The target is Protein C10 from Microgastrinae.

Target sequence: MASVTTFNADTAKAALNDVLLALNAPENVQKLSEAKESSGNEMMKMMQFIFPIVTQIQMDVIKKYGFSEGREGTIQFAQFIRTLEREDPEIARLHNQVRSYFLPSVASSPSAEASL

Starting binder: QKAKEKEEKELKKIKEFIERMAFFLIELQEFIEDNGGSSGELRRSFRSMVRFYRKLVAAHRKAKKKLQ

Predicted starting complex, target first:
């Protein structure tokens, strides 16, 4: 309770930047590159191969900010970010950068590649 | 026995997959909302995944009850 009540816009920006730094670490770049090659632009494959890597990295980072390890802490973190980003465009921008690793970030639909 | 333990292990793996899929779908829904719902195809992909998710949850529930 006490640790999450100190989570605010400033610590949210720090946490998201730490997640982005971790995602750009050489070992993680290699893992993500391989997962992206396996997934292409298929949403089910992105969910299966990219998303677990990103969420594990995020879990490891956010425990420094008082979130429990595992699914419950990850969900709680996401809920705090969702609330804070509505009031803070920088948090929203950082969050979108993290999401771009496992979701499409195109202005137009990814179904423009619909070979299905 | 061994067969029952293997089936319980399989059901646990499916449960973990379902939970991971649910979380991904929440993130995808938020992404669609934040981008003004501008991509009809992205929204259709989301709905297709939700339909698959619901079928998988129902099938898992039935399989789990059969083991009881």
């Amino acid at each position: 309770m006490a640790s999450v009540t100190t989570f605010n816009a400033d610590t949210a920006k720090a946490a998201l930047n730490d997640v982005l730094l971790a995602l750009n670490a050489p070992e993680n770049v290699q893992k993500l590159s391989e997962a992206k090659e396996s997934s292409g632009n298929e949403m089910m494959k992105m969910m299966q191969f990219i998303f677990p890597i990103v969420t594990q990295i995020q879990m490891d980072v956010i425990k420094k900010y008082g979130f429990s390890e595992g699914r419950e802490g990850t969900i709680q973190f996401a809920q705090f970010i969702r609330t804070l980003e509505r009031e803070d465009p920088e948090i929203a921008r950082l969050h979108n950068q993290v999401r771009s690793y496992f979701l499409p970030s195109v202005a137009s639909s990814p179904s423009a590649e619909a070979s299905l | 026995q061994k067969a029952k333990e293997k089936e319980e292990k399989e059901l646990k793996k499916i449960k973990e997959f379902i939970e991971r899929m649910a979380f991904f779908l929440i993130e995808l829904q938020e992404f669609i909302e934040d981008n003004g719902g501008s991509s009809g195809e992205l929204r259709r992909s989301f709905r297709s995944m939700v339909r698959f998710y619901r079928k998988l949850v129902a099938a898992h529930r039935k399989a789990k009850k059969k083991l009881q």

No experiment stands behind what follows: structures and binding outcomes alike are predictions.

Problem. The starting binder is the reference. How would you describe the impact on binding of leucine in place of its Phe23?

Solution. Positive, most likely. In the binder's first helix, Phe23 packs against target Phe51, Thr55, Thr74, Ile75 and Ala78. Leucine keeps Phe51, Thr74 and Ile75, and binder Glu27 gains a hydrogen bond to target His95. A smaller hydrophobic side chain may let the helix settle better. This design becomes the reference.

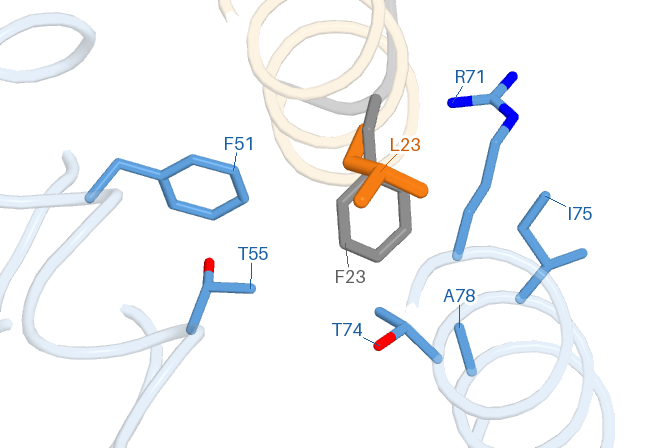
Leucine (orange) in place of Phe23 (gray), with target residues in blue, including Phe51, Thr74 and Ile75. Throughout, dashed lines are the polar contacts of just the one model drawn; the description keeps to bonds found in a majority of the models.

Problem. What follows from lysine in place of Glu30, aspartate in place of Glu33 and phenylalanine in place of Leu42?

Solution. Decline, predicted to be steep. No reliable binding arrangement emerges. In the reference, Glu30 and Glu33 form salt bridges with target Arg99 and Arg82 respectively, while Leu42, in the second helix, grazes target Met43 and Pro104. Reversing one charge and shortening the other's reach may suit these arginines poorly, but no replacement is isolated. The reference stays.

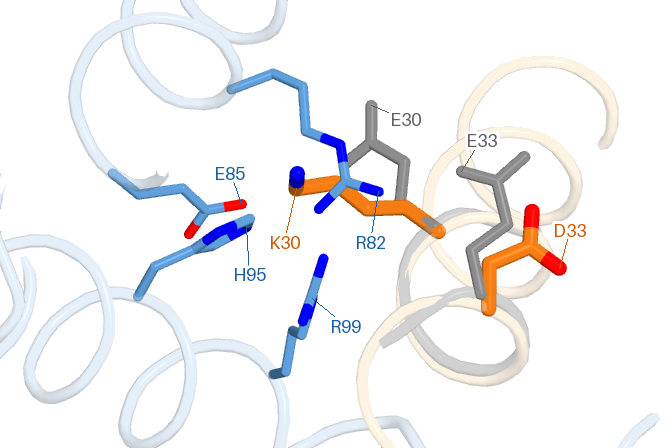
Lysine in place of Glu30 and aspartate in place of Glu33, overlaid on the earlier pose near target Arg82 and Arg99.

Problem. What does lysine in place of Ser38 do to the binder's affinity?

Solution. Nothing meaningful; predicted affinity holds steady. Neither side chain at this loop position makes lasting contact with the target, so the added charge apparently has no partner. The replacement is not kept.

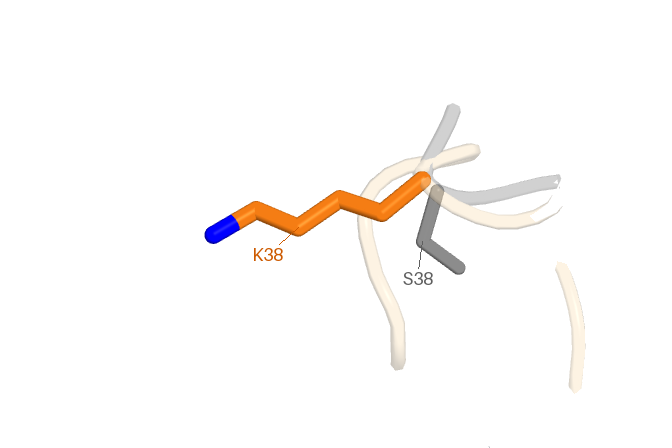
Lysine in place of Ser38, with no target residue close enough to draw.

Problem. How would binding shift with leucine in place of Phe17, serine in place of Phe24 and asparagine in place of Asp34?

Solution. It would likely weaken sharply, and no dependable complex is modelled. In the reference, Phe17 lies against target Met47 and Gln48, Phe24 nestles among target Met43, Met47, Phe51, Phe102 and Leu103, and Asp34 pairs with target Arg82 and Arg99. Small, polar serine could leave the hydrophobic patch uncovered, and asparagine cannot form salt bridges, though their shares of the loss are unknown. All three are dropped.

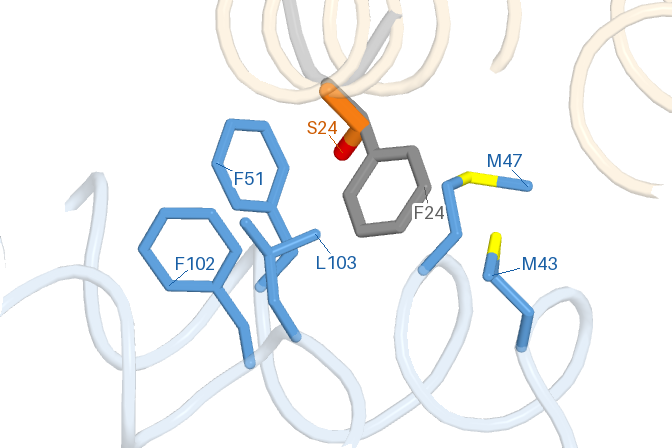
Serine in place of Phe24, overlaid on the earlier pose among target Met43, Met47, Phe51, Phe102 and Leu103.

Problem. Does binding suffer with glutamine in place of Met21, phenylalanine in place of Leu42 and histidine in place of Phe52?

Solution. Yes, badly, according to the prediction. Binder Met21 and Phe52 both rest on target Met44. Glutamine keeps only target Met47, and histidine finds no steady partner. Phe42 packs more firmly against target Met43 and Pro104, and binder Glu19 gains a salt bridge to target Arg71, but losing the nonpolar cover over Met44 plausibly outweighs both. The reference stands.

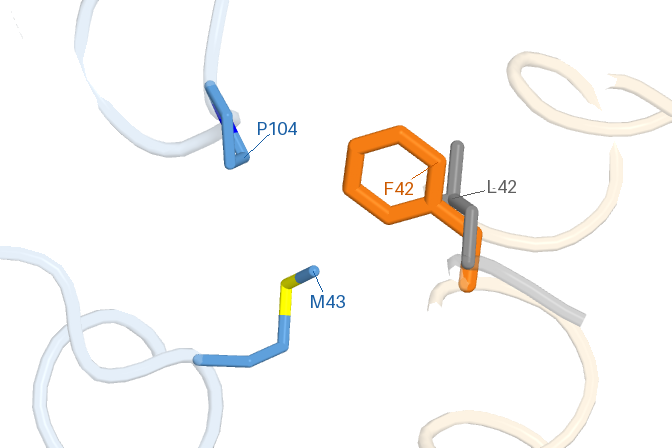
Phenylalanine in place of Leu42, beside target Met43 and Pro104.

Problem. Is valine in place of Glu27, with alanine in place of Asp34, a neutral change?

Solution. No, it is predicted to be very detrimental. Glu27 hydrogen-bonds to target His95, pairs with Arg99 and touches Phe102; valine offers only packing, on target Phe51 and Phe102. Alanine gives up Asp34's salt bridges and merely brushes target Glu85 and Arg99. Even the removal of a like charge near Glu85 does not seem to repay the lost polar bonds. Neither is kept.

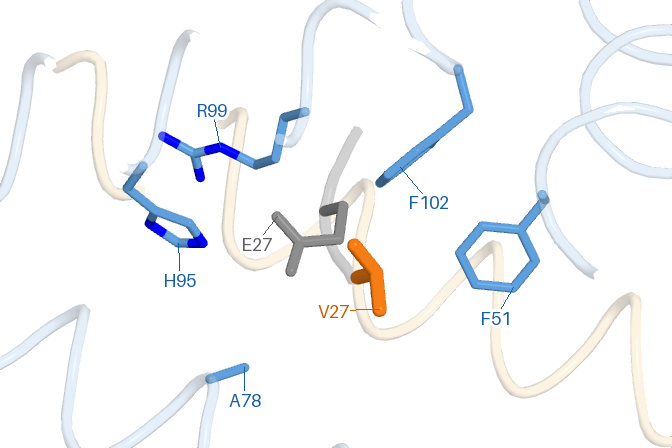
Valine in place of Glu27, near target Phe51, His95, Arg99 and Phe102.

Problem. How would you describe the impact of arginine in place of Phe17, asparagine in place of Glu30 and alanine in place of Ser39?

Solution. Negligible, most likely. Arg17 loses the packing on target Met47 and Gln48. Asn30 still touches target Arg82, shedding both the salt bridge to Arg99 and the like charge near Glu85. Loop position 39 makes no steady contact either way. Binder Asn35 gains target Val106, while binder Ser45 loses target Met43. The lost contacts may be dispensable or offset. The reference is unchanged.

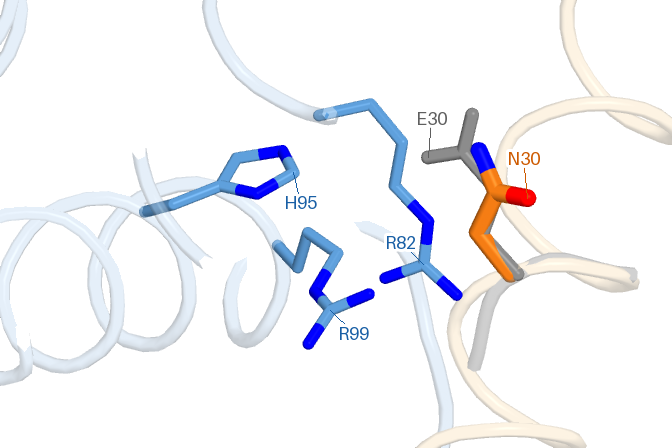
Asparagine in place of Glu30, near target Arg82, His95 and Arg99.

Problem. What is the binding consequence of tyrosine in place of Phe17 and aspartate in place of Glu19?

Solution. None, as predicted. Tyrosine keeps the ring's packing and adds a hydrogen bond to target Gln48. Aspartate trades a backbone hydrogen bond with target Arg71 for a salt bridge, and binder Ser45 again loses target Met43. Perhaps the new bonds are worth little more than those these groups would make with water. The pair is set aside.

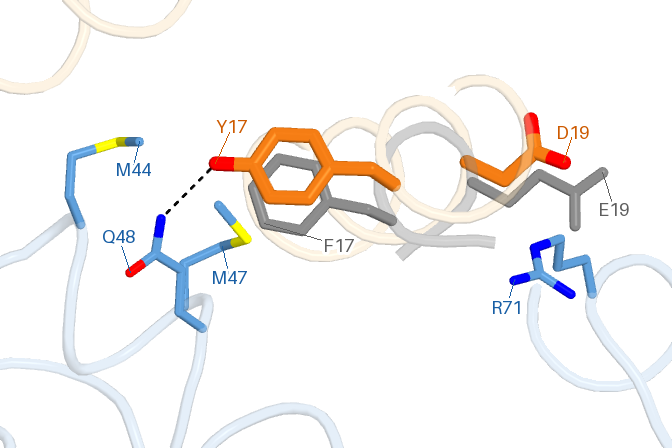
Tyrosine in place of Phe17 and aspartate in place of Glu19, with target Met47, Gln48 and Arg71.

Problem. What do glutamine in place of Glu19 and aspartate in place of Phe24 do to affinity?

Solution. They lower predicted affinity greatly, leaving no trustworthy placement for the binder. Glutamine removes a negative charge beside target Arg71. Aspartate brings one to the hydrophobic patch around target Met47 and Phe51, where burying it would be costly. That is the likelier cause, though it is not tested alone. The reference holds.

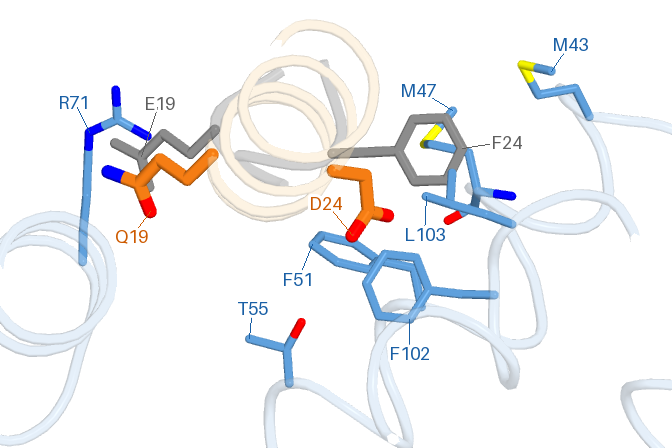
Aspartate in place of Phe24 and glutamine in place of Glu19, overlaid on the earlier pose near target Met47, Phe51 and Arg71.

Problem. How would binding shift with lysine in place of Glu27, methionine in place of Glu30 and isoleucine in place of Phe52?

Solution. It would likely weaken. Lys27 packs on target Phe51 and Phe102, and Met30 on target Ala78 and Arg82, but both salt bridges to Arg99 vanish, as does the hydrogen bond to His95. Ile52 loses target Met44, and binder Phe24 slips off target Phe102. The new packing seems insufficient compensation. None is carried forward.

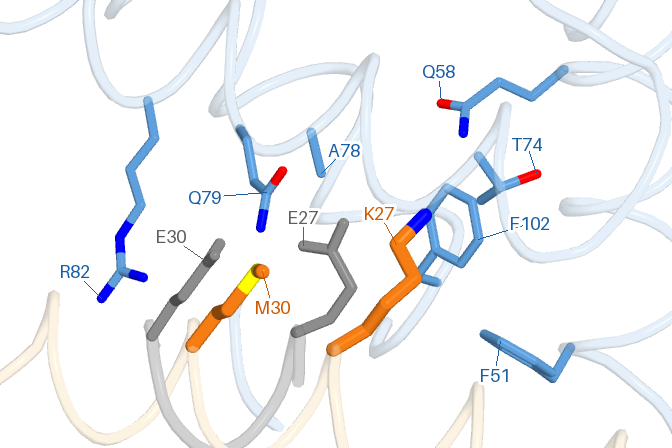
Lysine in place of Glu27 and methionine in place of Glu30, near target Phe51, Ala78, Arg82 and Phe102.

Problem. Does leucine in place of Phe24 hurt binding?

Solution. Yes, predicted binding suffers severely, and no credible complex forms. This lone replacement shows that hydrophobicity is not enough at position 24. The broad, flat ring probably spans the space between the target's methionines and phenylalanines in a way leucine cannot. Phe24 stays.

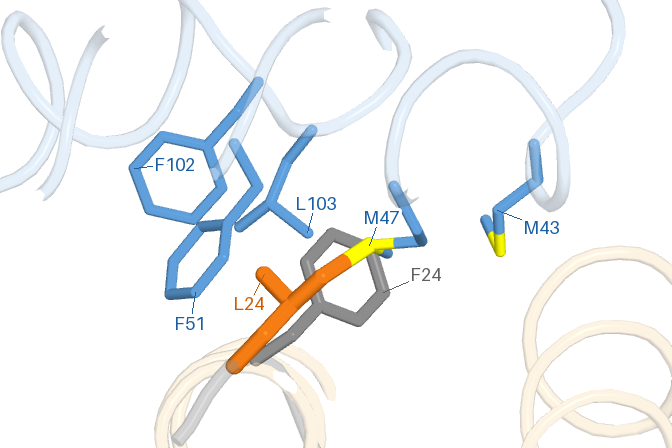
Leucine in place of Phe24, among target Met43, Met47, Phe51, Phe102 and Leu103.

Problem. Is glycine in place of Ala22 neutral for binding?

Solution. Yes, it is predicted to be neutral. Alanine only skims target Arg71, and glycine makes no lasting contact, so there is apparently little to lose. The reference keeps alanine.

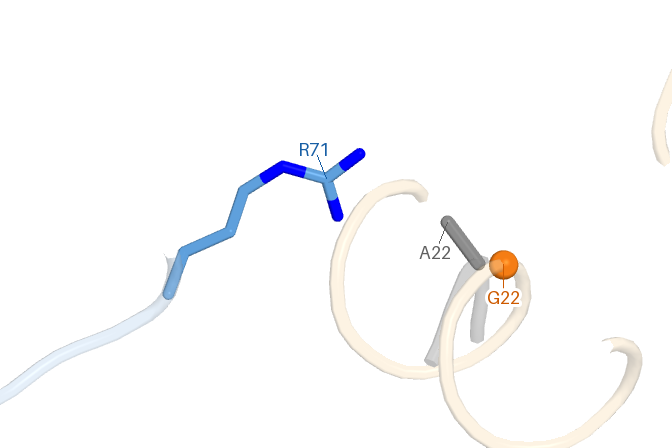
Glycine in place of Ala22, near target Arg71.

Problem. How would you describe the impact of isoleucine in place of Phe24, aspartate in place of Glu30 and methionine in place of Phe31?

Solution. Strongly negative, most likely. The binder finds no convincing position. Aspartate shortens the reach toward target Arg99, and methionine removes a ring that lies on target Arg99, Leu103 and Val106. Given the result with leucine, losing Phe24 may be explanation enough, though the others could contribute. All are discarded.

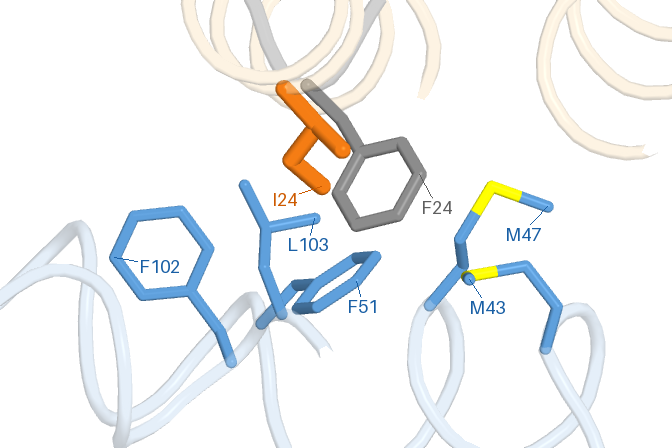
Isoleucine in place of Phe24, among target Met43, Met47, Phe51, Phe102 and Leu103.

Problem. What is the binding consequence of tyrosine in place of Phe31?

Solution. None is expected. Both rings lie against target Arg99, Leu103 and Val106, and the added hydroxyl seems to fit without finding a partner. The reference keeps phenylalanine.

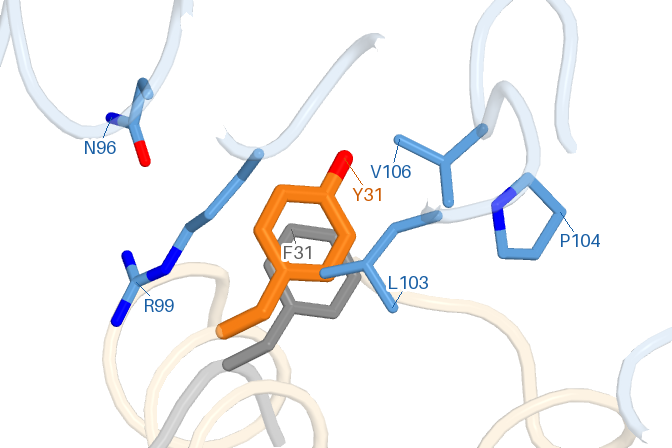
Tyrosine in place of Phe31, near target Arg99, Leu103 and Val106.

Problem. What do phenylalanine in place of Glu19 and asparagine in place of Glu30 do to affinity?

Solution. They raise predicted affinity. Phe19 gives up the backbone hydrogen bond to target Arg71 but packs on both Arg71 and Ile75. Asn30 stays against target Arg82, with neither the Arg99 salt bridge nor the charge near Glu85. Binder Phe31 gains target Asn96, while binder Leu23 loses target Thr74 and Ile75, and binder Asp34 its bridge to Arg99. The new ring may cover this nonpolar surface better, though neither replacement is tested alone. Both enter the reference.

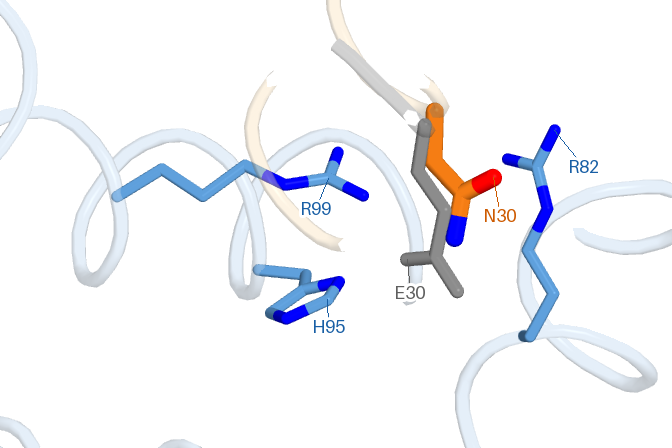
Asparagine in place of Glu30, near target Arg82, His95 and Arg99.

Problem. How would binding shift with leucine in place of Arg20, phenylalanine in place of Ile26 and lysine in place of Ser38?

Solution. It would probably strengthen. Arg20 packs only on target Pro52, whereas leucine also reaches Phe51 and Thr55. Ile26 has no steady partner, but phenylalanine lies on target Ala78 and Arg82. Lys38 remains out of contact, as in its earlier neutral step. Wider hydrophobic packing from positions 20 and 26 plausibly explains the gain, despite binder Lys15 now sitting near the like-charged target Arg71. All three are kept.

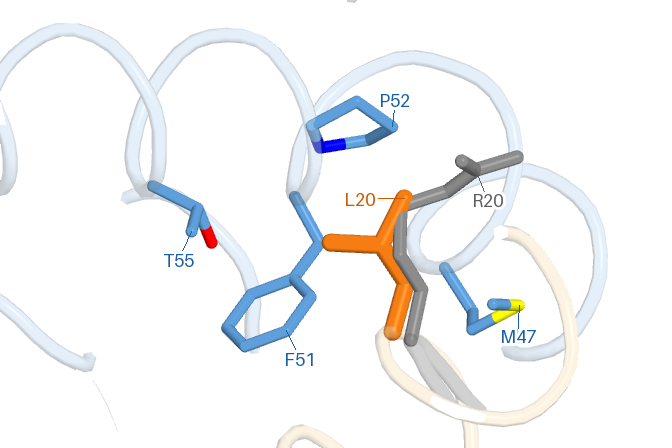
Leucine in place of Arg20, with target Met47, Phe51, Pro52 and Thr55.

That step gives the best design overall, predicted to bind far better than the start and modelled with a confident interface. It carries Phe19, Leu20, Leu23, Phe26, Asn30 and Lys38.

Final binder: QKAKEKEEKELKKIKEFIFLMALFLFELQNFIEDNGGKSGELRRSFRSMVRFYRKLVAAHRKAKKKLQ

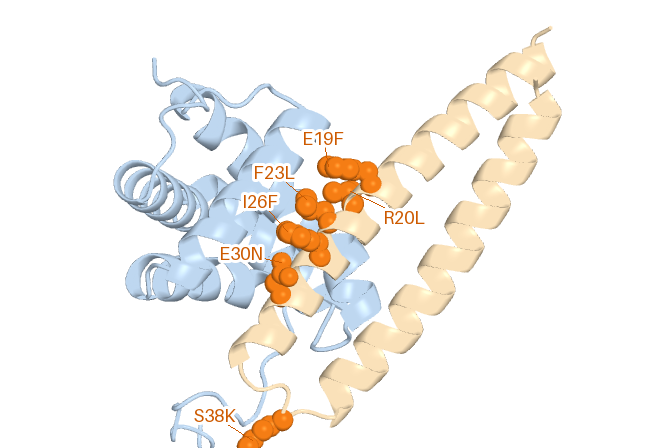
The final complex, target pale blue and binder pale orange, with side chains that differ from the start as orange spheres.

The predictions favor a binder that keeps Phe24 in the target's hydrophobic patch of Met43, Met47, Phe51, Phe102 and Leu103, with nonpolar Met21, Leu28, Met49 and Phe52 covering the target's methionines. They favor leucine at binder position 23, an aromatic ring at 31 and, on the evidence of combined replacements, hydrophobic side chains at 19, 20 and 26. Acidic binder residues at 27, 33 and 34 suit target His95, Arg99, Arg82 and Arg86, while neutral asparagine serves at 30. Binder positions 17, 22, 38 and 39 appear tolerant. The changes to avoid are replacing Phe24, even with leucine, uncovering target Met44, and stripping several acidic partners from the target's arginines at once.